A binder for this site on the stress response protein NhaX from Pelotomaculum had to satisfy several kinds of chemistry at once: a strand edge offering backbone hydrogen bonds, a hydrophobic patch beside it, and a rim of mixed charges. The structures and the effects on binding described here were all computed rather than measured, and may be mistaken.

Target sequence: MFNKVLVVYDGSPEAKKALQDGLKLAKIAGAECHLVRVIKKPKHVSNEAFQQEAASEPTLGQKELVGARFLASQAGFDLPTHTILGDSCEVLKNFVQKGMYDLVVVTPKQDNTLKDVFFGGYVEKLLRNSDISVLVVK

Starting minibinder, 64 residues: VRVRINPELRLVEVEMRIGPGRPPSRVRRYVGSLEEAERVARELERDLAEMERRFLEEERAAAQ

Co-folded model of the target and the binder:
């Protein structure tokens, strides 16, 4: 059974549904449930400008997370939330591995993006010997 | 649940139902060998079948 569930959240209605399903699944498994929001760098913005903007906006996207934490509290969860800055599979993979998550919950839209990031060639090799499963909630 | 092994991709996939009227959701797990794929497939089938049953039960309870 899974022990630690991570929901990838972008604030969309689909991600809200995926969060609700992930919380219910974590409750059934007796698992922890955490939420991560990945802030992608726009293609036309330099890495330096992106990091500077993110640093000057410490509440970036926090309003969307308030709703997510409220949903979790109604389900009886204290939902730890995380924000990571990145446009590479390595950032998310390292976060998942360091957090010891064994299930990552995504929407179909996020899954397509993550296939380009996680499963497009090199990253598939890195995941093959991990205990990480990916749930695509439809 | 429905379990499939894709030996070319070294991938175990499980389709599970999360609610009535919804298309099946999918769980993916990449493995290092085909021997591991068979073991993981059995473990995921067992675990996810139980989760599917409980998930659907909780959906019915919430509707009542």
């Amino acid at each position: 059974m899974f022990n630690k569930v991570l929901v990838v959240y972008d604030g969309s209605p689909e991600a809200k549904k995926a969060l609700q399903d992930g919380l219910k699944l974590a409750k059934i498994a007796g698992a922890e449930c955490h939420l991560v929001r990945v802030i992608k760098k726009p293609k036309h913005v330099s890495n330096e400008a992106f990091q500077q903007e993110a640093a000057s906006e410490p509440t970036l996207g926090q309003k969307e997370l308030v709703g997510a934490r409220f949903l979790a509290s109604q389900a009886g969860f204290d939902l730890p939330t995380h924000t990571i800055l990145g446009d590479s599979c390595e950032v998310l993979k390292n976060f998942v591995q360091k957090g010891m998550y064994d299930l990552v919950v995504v929407t179909p839209k996020q899954d397509n993006t993550l296939k380009d990031v996680f499963f497009g060639g090199y990253v598939e090799k890195l995941l093959r010997n991990s205990d990480i499963s990916v749930l695509v909630v439809k | 649940v429905r379990v499939r092994i894709n030996p070319e991709l070294r991938l175990v996939e499980v389709e599970m139902r999360i609610g009535p009227g919804r298309p099946p959701s999918r769980v993916r797990r990449y493995v290092g060998s085909l021997e591991e794929a068979e073991r993981v497939a059995r473990e995921l089938e067992r675990d996810l079948a139980e989760m599917e049953r409980r998930f659907l039960e909780e959906e019915r309870a919430a509707a009542q």

The binder's third strand paired with target Val134 and Val136, while its helix lay across target Met1, Phe2, Leu25 and Ile28. Each round mutated the parent sequence, meaning the best design so far, and was compared with it.

Round 1 made Tyr30Pro in the binder's third strand, and predicted affinity held steady. The tyrosine had rested against target Leu127 and Arg128, whereas proline met target Phe119, as did binder Leu11 and Arg28. One set of packing contacts apparently replaced another, and the mutation was not kept.

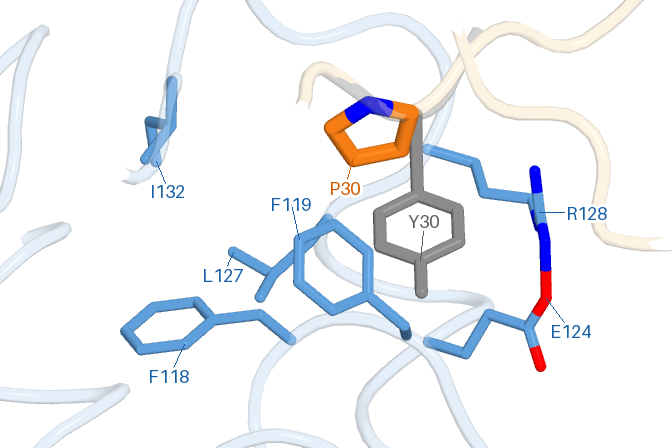
Tyr30Pro is shown near target Phe119, Leu127 and Arg128, with the old side chain gray, the new one orange and target residues blue. The close-ups each come from a single predicted structure, whose polar contacts are dashed; the text goes by what most predictions agree on, which may be fewer bonds.

Round 2 combined Pro23Lys and Val31Leu in loops with Glu50Lys in the helix, and the score was about the same. Lys23 gave up most of the proline's contact with target Lys138, Leu31 gained a backbone hydrogen bond to target Arg128, and Lys50 lost a marginal contact with target Met1. The parent sequence stayed.

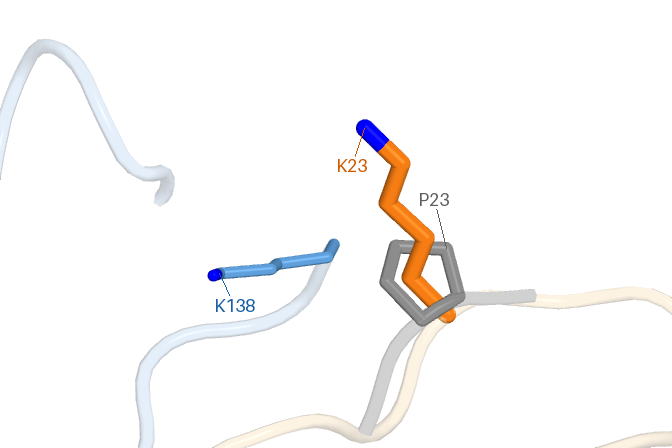
Pro23Lys is shown beside target Lys138.

With the loop mutation Ile18Met in round 3, predicted affinity rose. Isoleucine had packed against target Asp21 and Val137, and methionine kept only the Asp21 contact. An unbranched, flexible side chain may have fitted more comfortably, though the contacts did not explain the gain. Met18 entered the parent sequence.

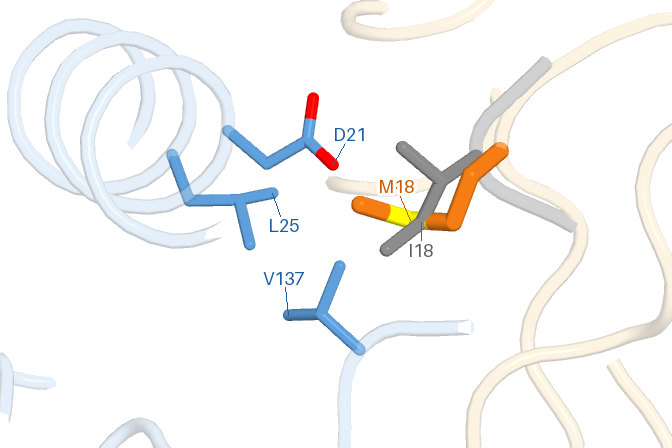
Ile18Met is shown with target Asp21, Leu25 and Val137.

Round 4 tried Met18Asn, which was inferior by the score. The shorter, polar asparagine hardly reached target Asp21, and binder Arg22 and Ser25 lost their hydrogen bonds to the backbone of target Lys138. Methionine's length may have helped seat this loop, and it was retained.

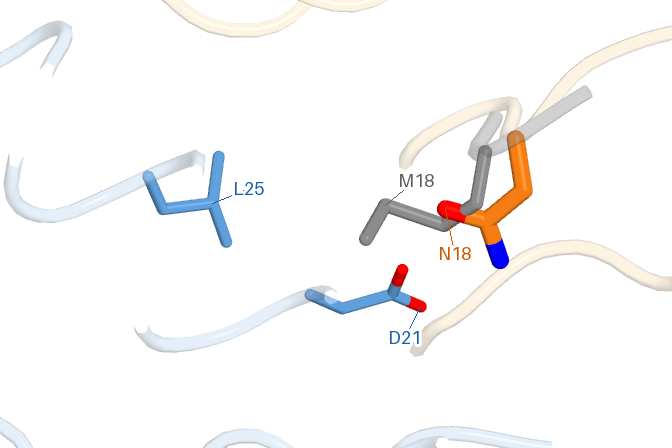
Met18Asn is shown with target Asp21 and Leu25.

Ser25Asn, in the third strand, left predicted affinity essentially unchanged in round 5. Asparagine preserved the serine's hydrogen bond to the target Lys138 backbone, added one to target Asp21 and touched target Val137. Binder Arg22 lost its own bond to that backbone, perhaps offsetting the additions. Serine stayed.

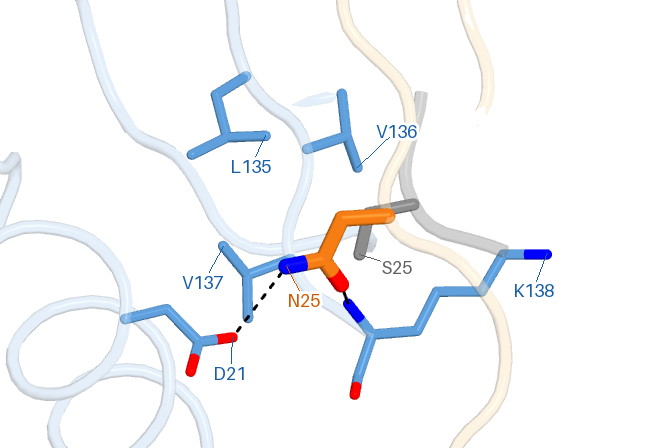
Ser25Asn is shown among target Asp21, Val137 and Lys138.

Round 6 brought together Met18Ile, Tyr30Pro and Glu59Ala, and predicted affinity fell. Ile18 regained target Val137, Pro30 lay against target Phe119 and Leu127 in place of Arg128, and Ala59 in the helix could not maintain the salt bridge to target Lys24. Undoing round 3 could itself account for the decline, so the salt bridge's value remained uncertain. The set was discarded.

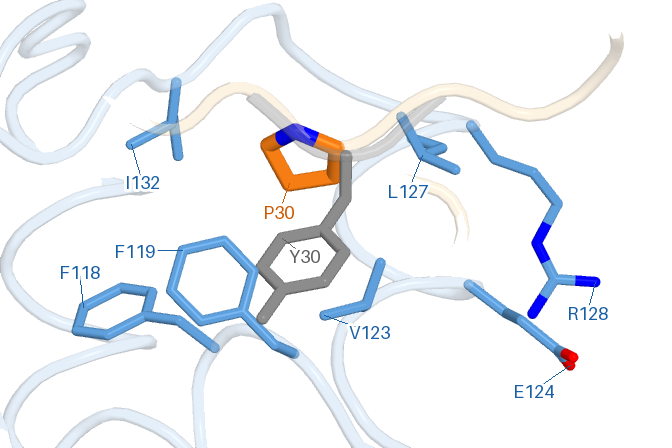
Tyr30Pro is shown with target Phe119, Leu127 and Arg128.

The design carrying Ser25Ala, Tyr30Phe and Phe55Val in round 7 was inferior by the score and was dropped. Ala25 had no hydroxyl to bond with the target Lys138 backbone, and Phe30 exchanged target Arg128 for Glu124. In the helix, Val55 still reached target Lys24 and Ile28 but lost the ring's contacts with Asp21 and Leu25. Either the missing hydrogen bond or the reduced packing could have mattered.

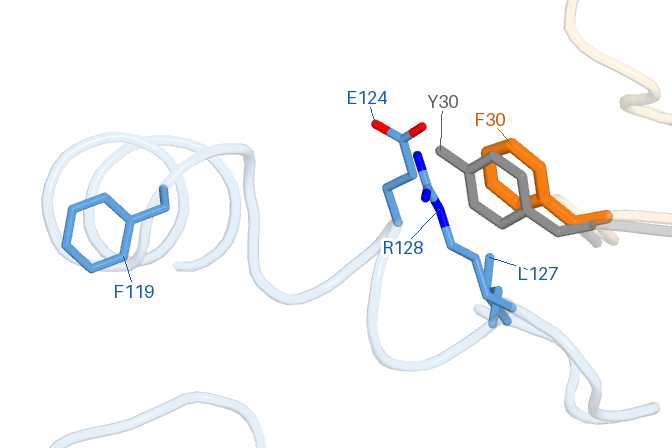
Tyr30Phe is shown with target Glu124, Leu127 and Arg128.

Round 8 introduced Ser25Leu, Arg26Ile and Val31Thr, and predicted affinity dropped. Binder Leu25 traded the hydrogen bond to target Lys138 for packing on target Leu135 and Val137. Ile26 kept the strand pairing with target Val136 and removed a positive charge near Lys138, while Thr31 had no lasting contact. Added hydrophobic surface seemed not to repay the loss of polar bonding, and none was kept.

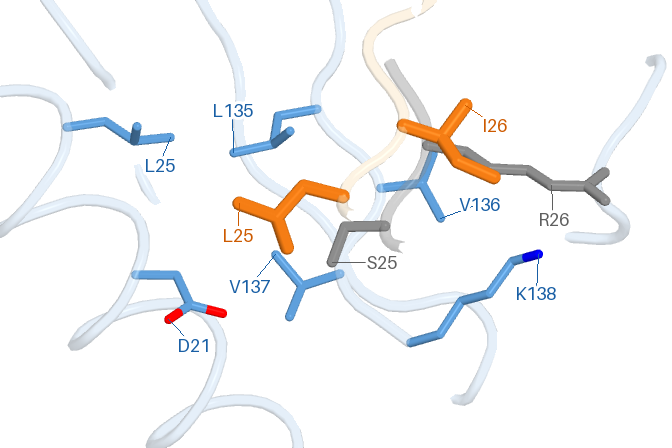
Ser25Leu and Arg26Ile are shown along target Leu135, Val136, Val137 and Lys138.

In round 9, the loop mutation Gly32Arg came out level by the score. Glycine had made a backbone hydrogen bond with target Arg128, and arginine also bonded to that residue's backbone while packing against it. Bringing two positive side chains together may have limited any benefit. The parent sequence was unchanged.

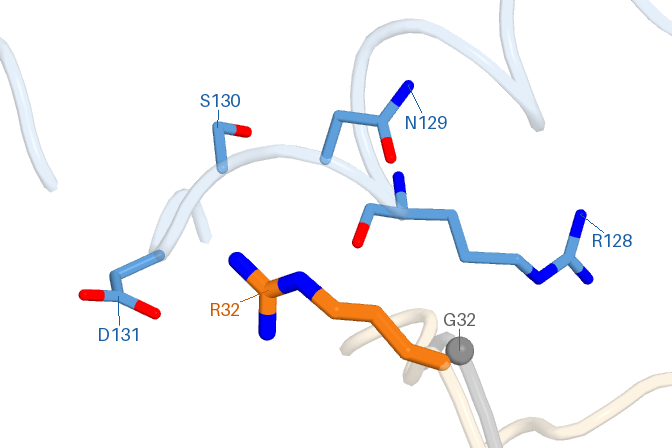
Gly32Arg is shown beside target Arg128, Asn129, Ser130 and Asp131.

Predicted affinity fell in round 10, which combined Gly32Thr, Asp47Glu and Phe55Tyr. Thr32 touched target Arg128 without the glycine's backbone bond, and Glu47 in the helix kept its hydrogen bond to target Met1 but lost the packing. Tyr55 hydrogen-bonded to target Asp21, yet binder Met51 slipped off target Ile28. The cost could not be assigned to one mutation, and all were dropped.

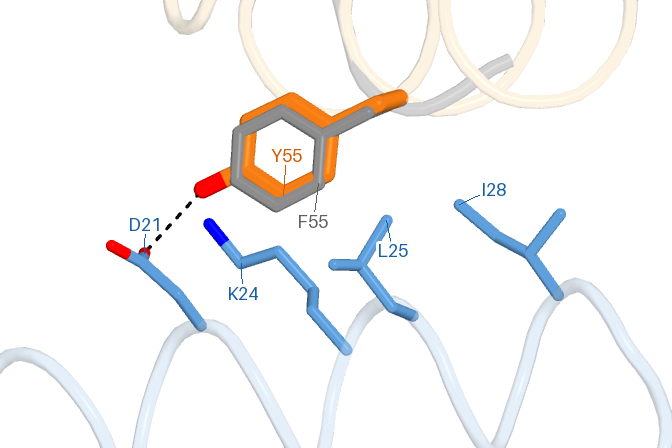
Phe55Tyr is shown with target Asp21, Lys24, Leu25 and Ile28.

Round 11 reversed a charge in the third strand with Arg28Glu, and predicted affinity scarcely moved. The salt bridge to target Asp111 disappeared, while the backbone pairing with target Val134 survived. This position probably contributed mainly through its backbone. Arginine remained.

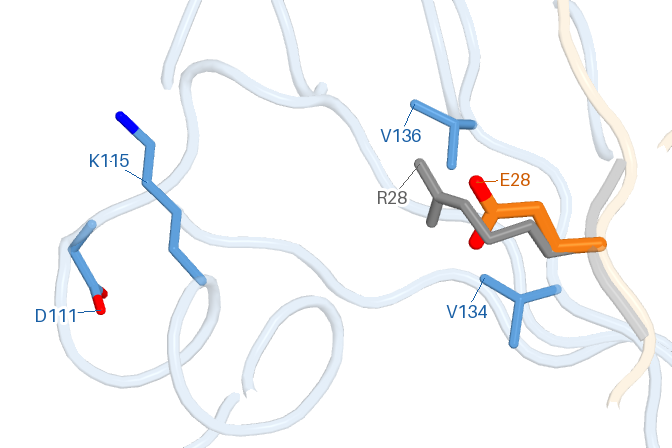
Arg28Glu is shown with target Asp111, Lys115, Val134 and Val136.

Ser25Leu on its own, in round 12, was inferior by the score. Leucine packed against target Asp21, Leu25 and Leu135 instead of bonding to the Lys138 backbone. Binder Met18 and Arg22 both lost their hold on target Asp21, suggesting that the bulky side chain disturbed the neighboring loop. It was not adopted.

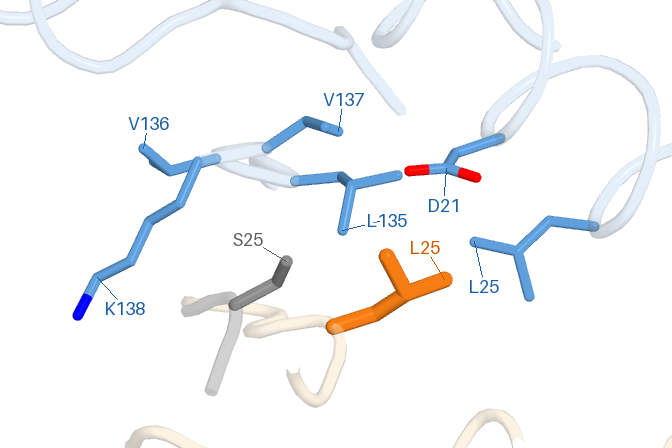
Ser25Leu is shown among target Asp21, Leu25, Leu135 and Lys138.

Round 13 placed Glu36Lys, Met51Arg and Glu59Lys in the helix, and predicted affinity fell sharply. Met51 had covered target Met1, Phe2, Leu25 and Ile28, of which arginine retained only Phe2. Lys59 lost the salt bridge to target Lys24, and Lys36 lost a faint contact with target Arg128. A charge in the hydrophobic patch was a plausible cause, though it was not tested alone. The parent sequence stood.

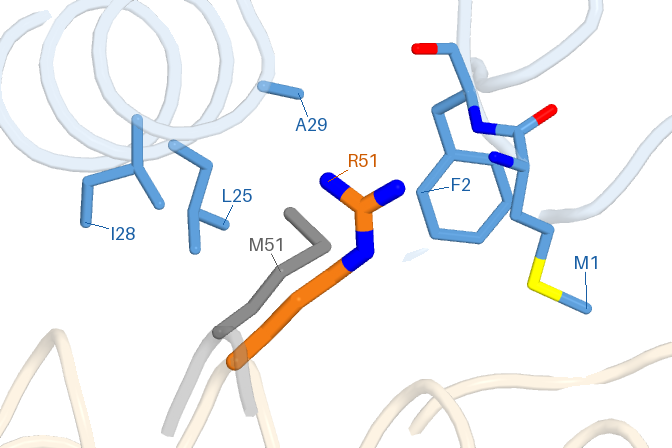
Met51Arg is shown with target Met1, Phe2, Leu25 and Ile28.

For round 14 the mutation was Glu50Asp, and the score showed no real difference. Both acids only grazed target Met1, so shortening this peripheral helix residue probably changed little. Glutamate stayed.

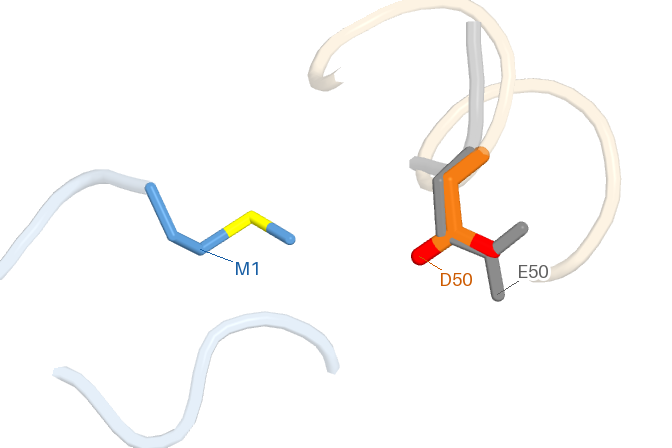
Glu50Asp is shown near target Met1.

Round 15 combined Tyr30Asp, Val31Trp and Gly32Arg, giving a design superior by the score. Where tyrosine had only packed, Asp30 formed a salt bridge with target Arg128 and a hydrogen bond to the target Asn129 backbone. Arg32 exchanged the glycine's backbone bond for a salt bridge with target Asp131, while Trp31 made no persistent contact. Nearby, binder Arg10 bonded to target Arg128 and binder Leu11 reached target Leu127. Matching both charges of this target loop offered a likely explanation, but Gly32Arg alone had been neutral and the other mutations were never isolated. All three entered the parent sequence.

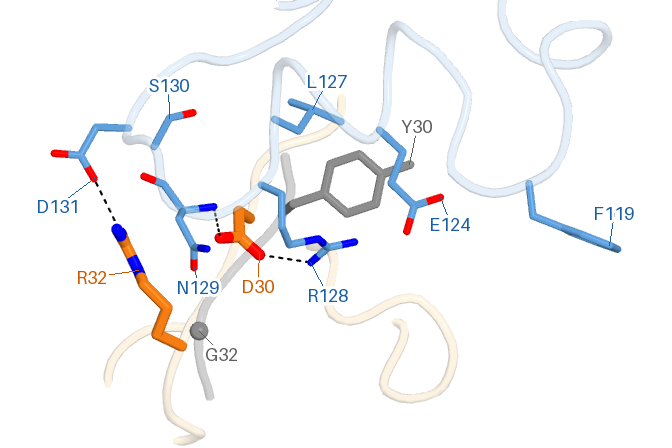
Tyr30Asp and Gly32Arg are shown with target Leu127, Arg128, Asn129 and Asp131.

Ser25Asn, Arg26Glu and Asp47Met together lowered predicted affinity in round 16. Asn25 again bonded to target Asp21 and Lys138. Glu26 lost the salt bridge that Arg26 made with target Asp111 in this parent sequence, and Met47 exchanged a hydrogen bond to target Met1 for added packing on Phe2. Since Ser25Asn had been tolerated earlier, the other two were likelier causes. None was carried forward.

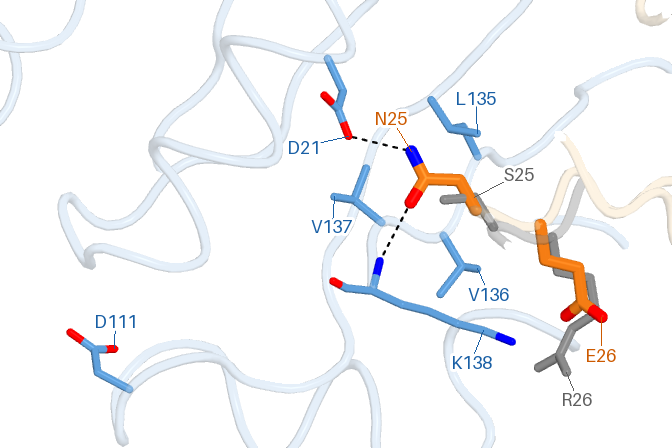
Ser25Asn and Arg26Glu are shown with target Asp21, Asp111, Val136 and Lys138.

Round 17 tried Arg10Lys, Leu44Lys and Met51Leu, and the result was far inferior by the score. In the second strand, Lys10 lost the arginine's contacts with target Arg128 and Asn129, and the salt bridge from binder Asp30 also broke. Leu51 reached target Ala29 instead of Leu25. Lys44, like the leucine, only skimmed target Phe2 and Ser133, but put a charge beside the hydrophobic patch. Either end of the interface could have been responsible, and the set was rejected.

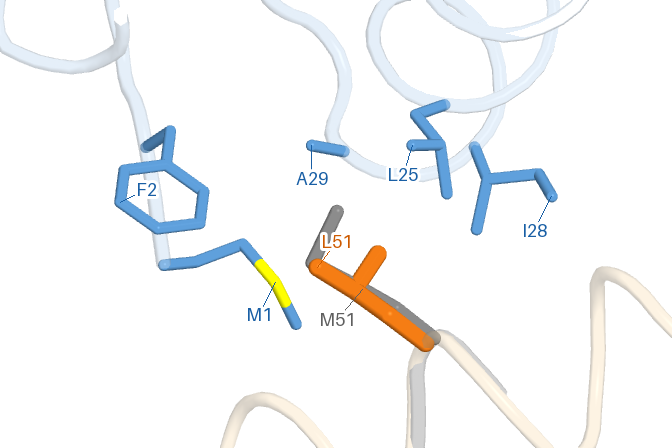
Met51Leu is shown with target Met1, Phe2, Leu25, Ile28 and Ala29.

When round 18 made Arg26Ala, predicted affinity fell. Backbone pairing with target Val136 persisted, but the salt bridge to target Asp111 was gone. That attraction apparently outweighed any repulsion from nearby target Lys138, in keeping with the declines that accompanied Ile26 and Glu26. Arginine was retained.

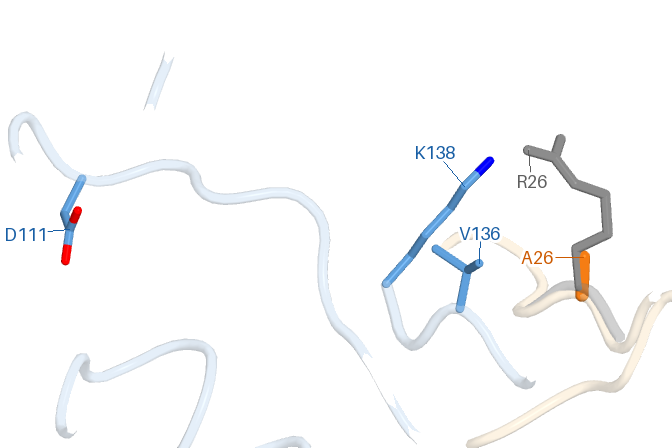
Arg26Ala is shown with target Asp111, Val136 and Lys138.

Round 19 made Ser25Asp, and predicted affinity fell steeply. Aspartate kept the hydrogen bond to the target Lys138 backbone, but its carboxylate sat close to target Asp21 and against target Leu135 and Val137. Binder Phe55 lost contact with target Asp21, and binder Leu48 with target Phe2. Because similarly sized asparagine had been tolerated, repulsion and partial burial of the charge were the likely causes. Serine stayed.

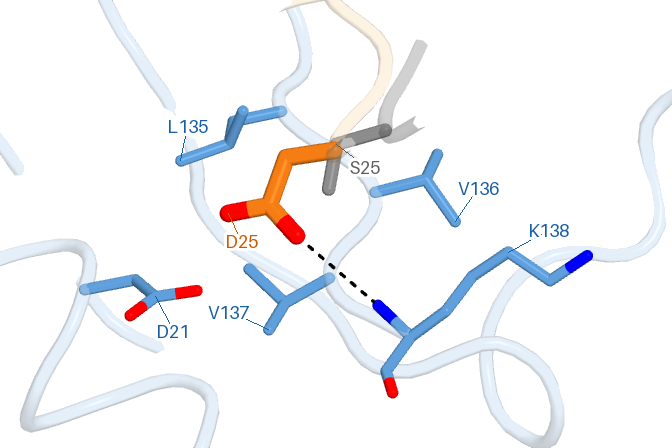
Ser25Asp is shown among target Asp21, Leu135, Val137 and Lys138.

The best design overall came from round 15 and carried Ile18Met, Tyr30Asp, Val31Trp and Gly32Arg. It was far superior to the start by the score, and its interface was predicted with confidence.

Final sequence: VRVRINPELRLVEVEMRMGPGRPPSRVRRDWRSLEEAERVARELERDLAEMERRFLEEERAAAQ

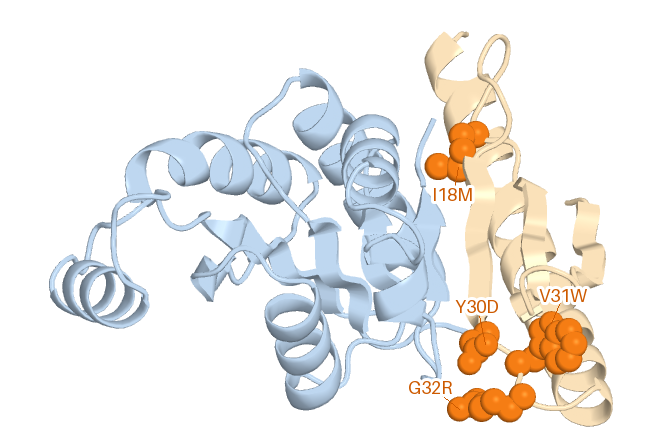
The final complex is shown with the target pale blue, the binder pale orange and the side chains that differ from the start as orange spheres.

The predictions favored a binder whose strand paired with target Val134 and Val136 through positions 26 and 28, with arginine at 26 reaching target Asp111. Binder position 25 suited a small, uncharged hydrogen-bonding residue, serine or asparagine, and position 18 did best with methionine. On less direct evidence from combined mutations, they favored Asp30 and Arg32 opposite target Arg128 and Asp131, supported by binder Arg10, and hydrophobic Met51 and Phe55 over the patch formed by target Met1, Phe2, Leu25 and Ile28. Binder positions 28 and 50 tolerated the changes tried. The clearest things to avoid were an acid or a bulky hydrophobic residue at binder position 25, asparagine at 18 and loss of the arginine at 26; positive charge in or beside the hydrophobic patch was also suspect.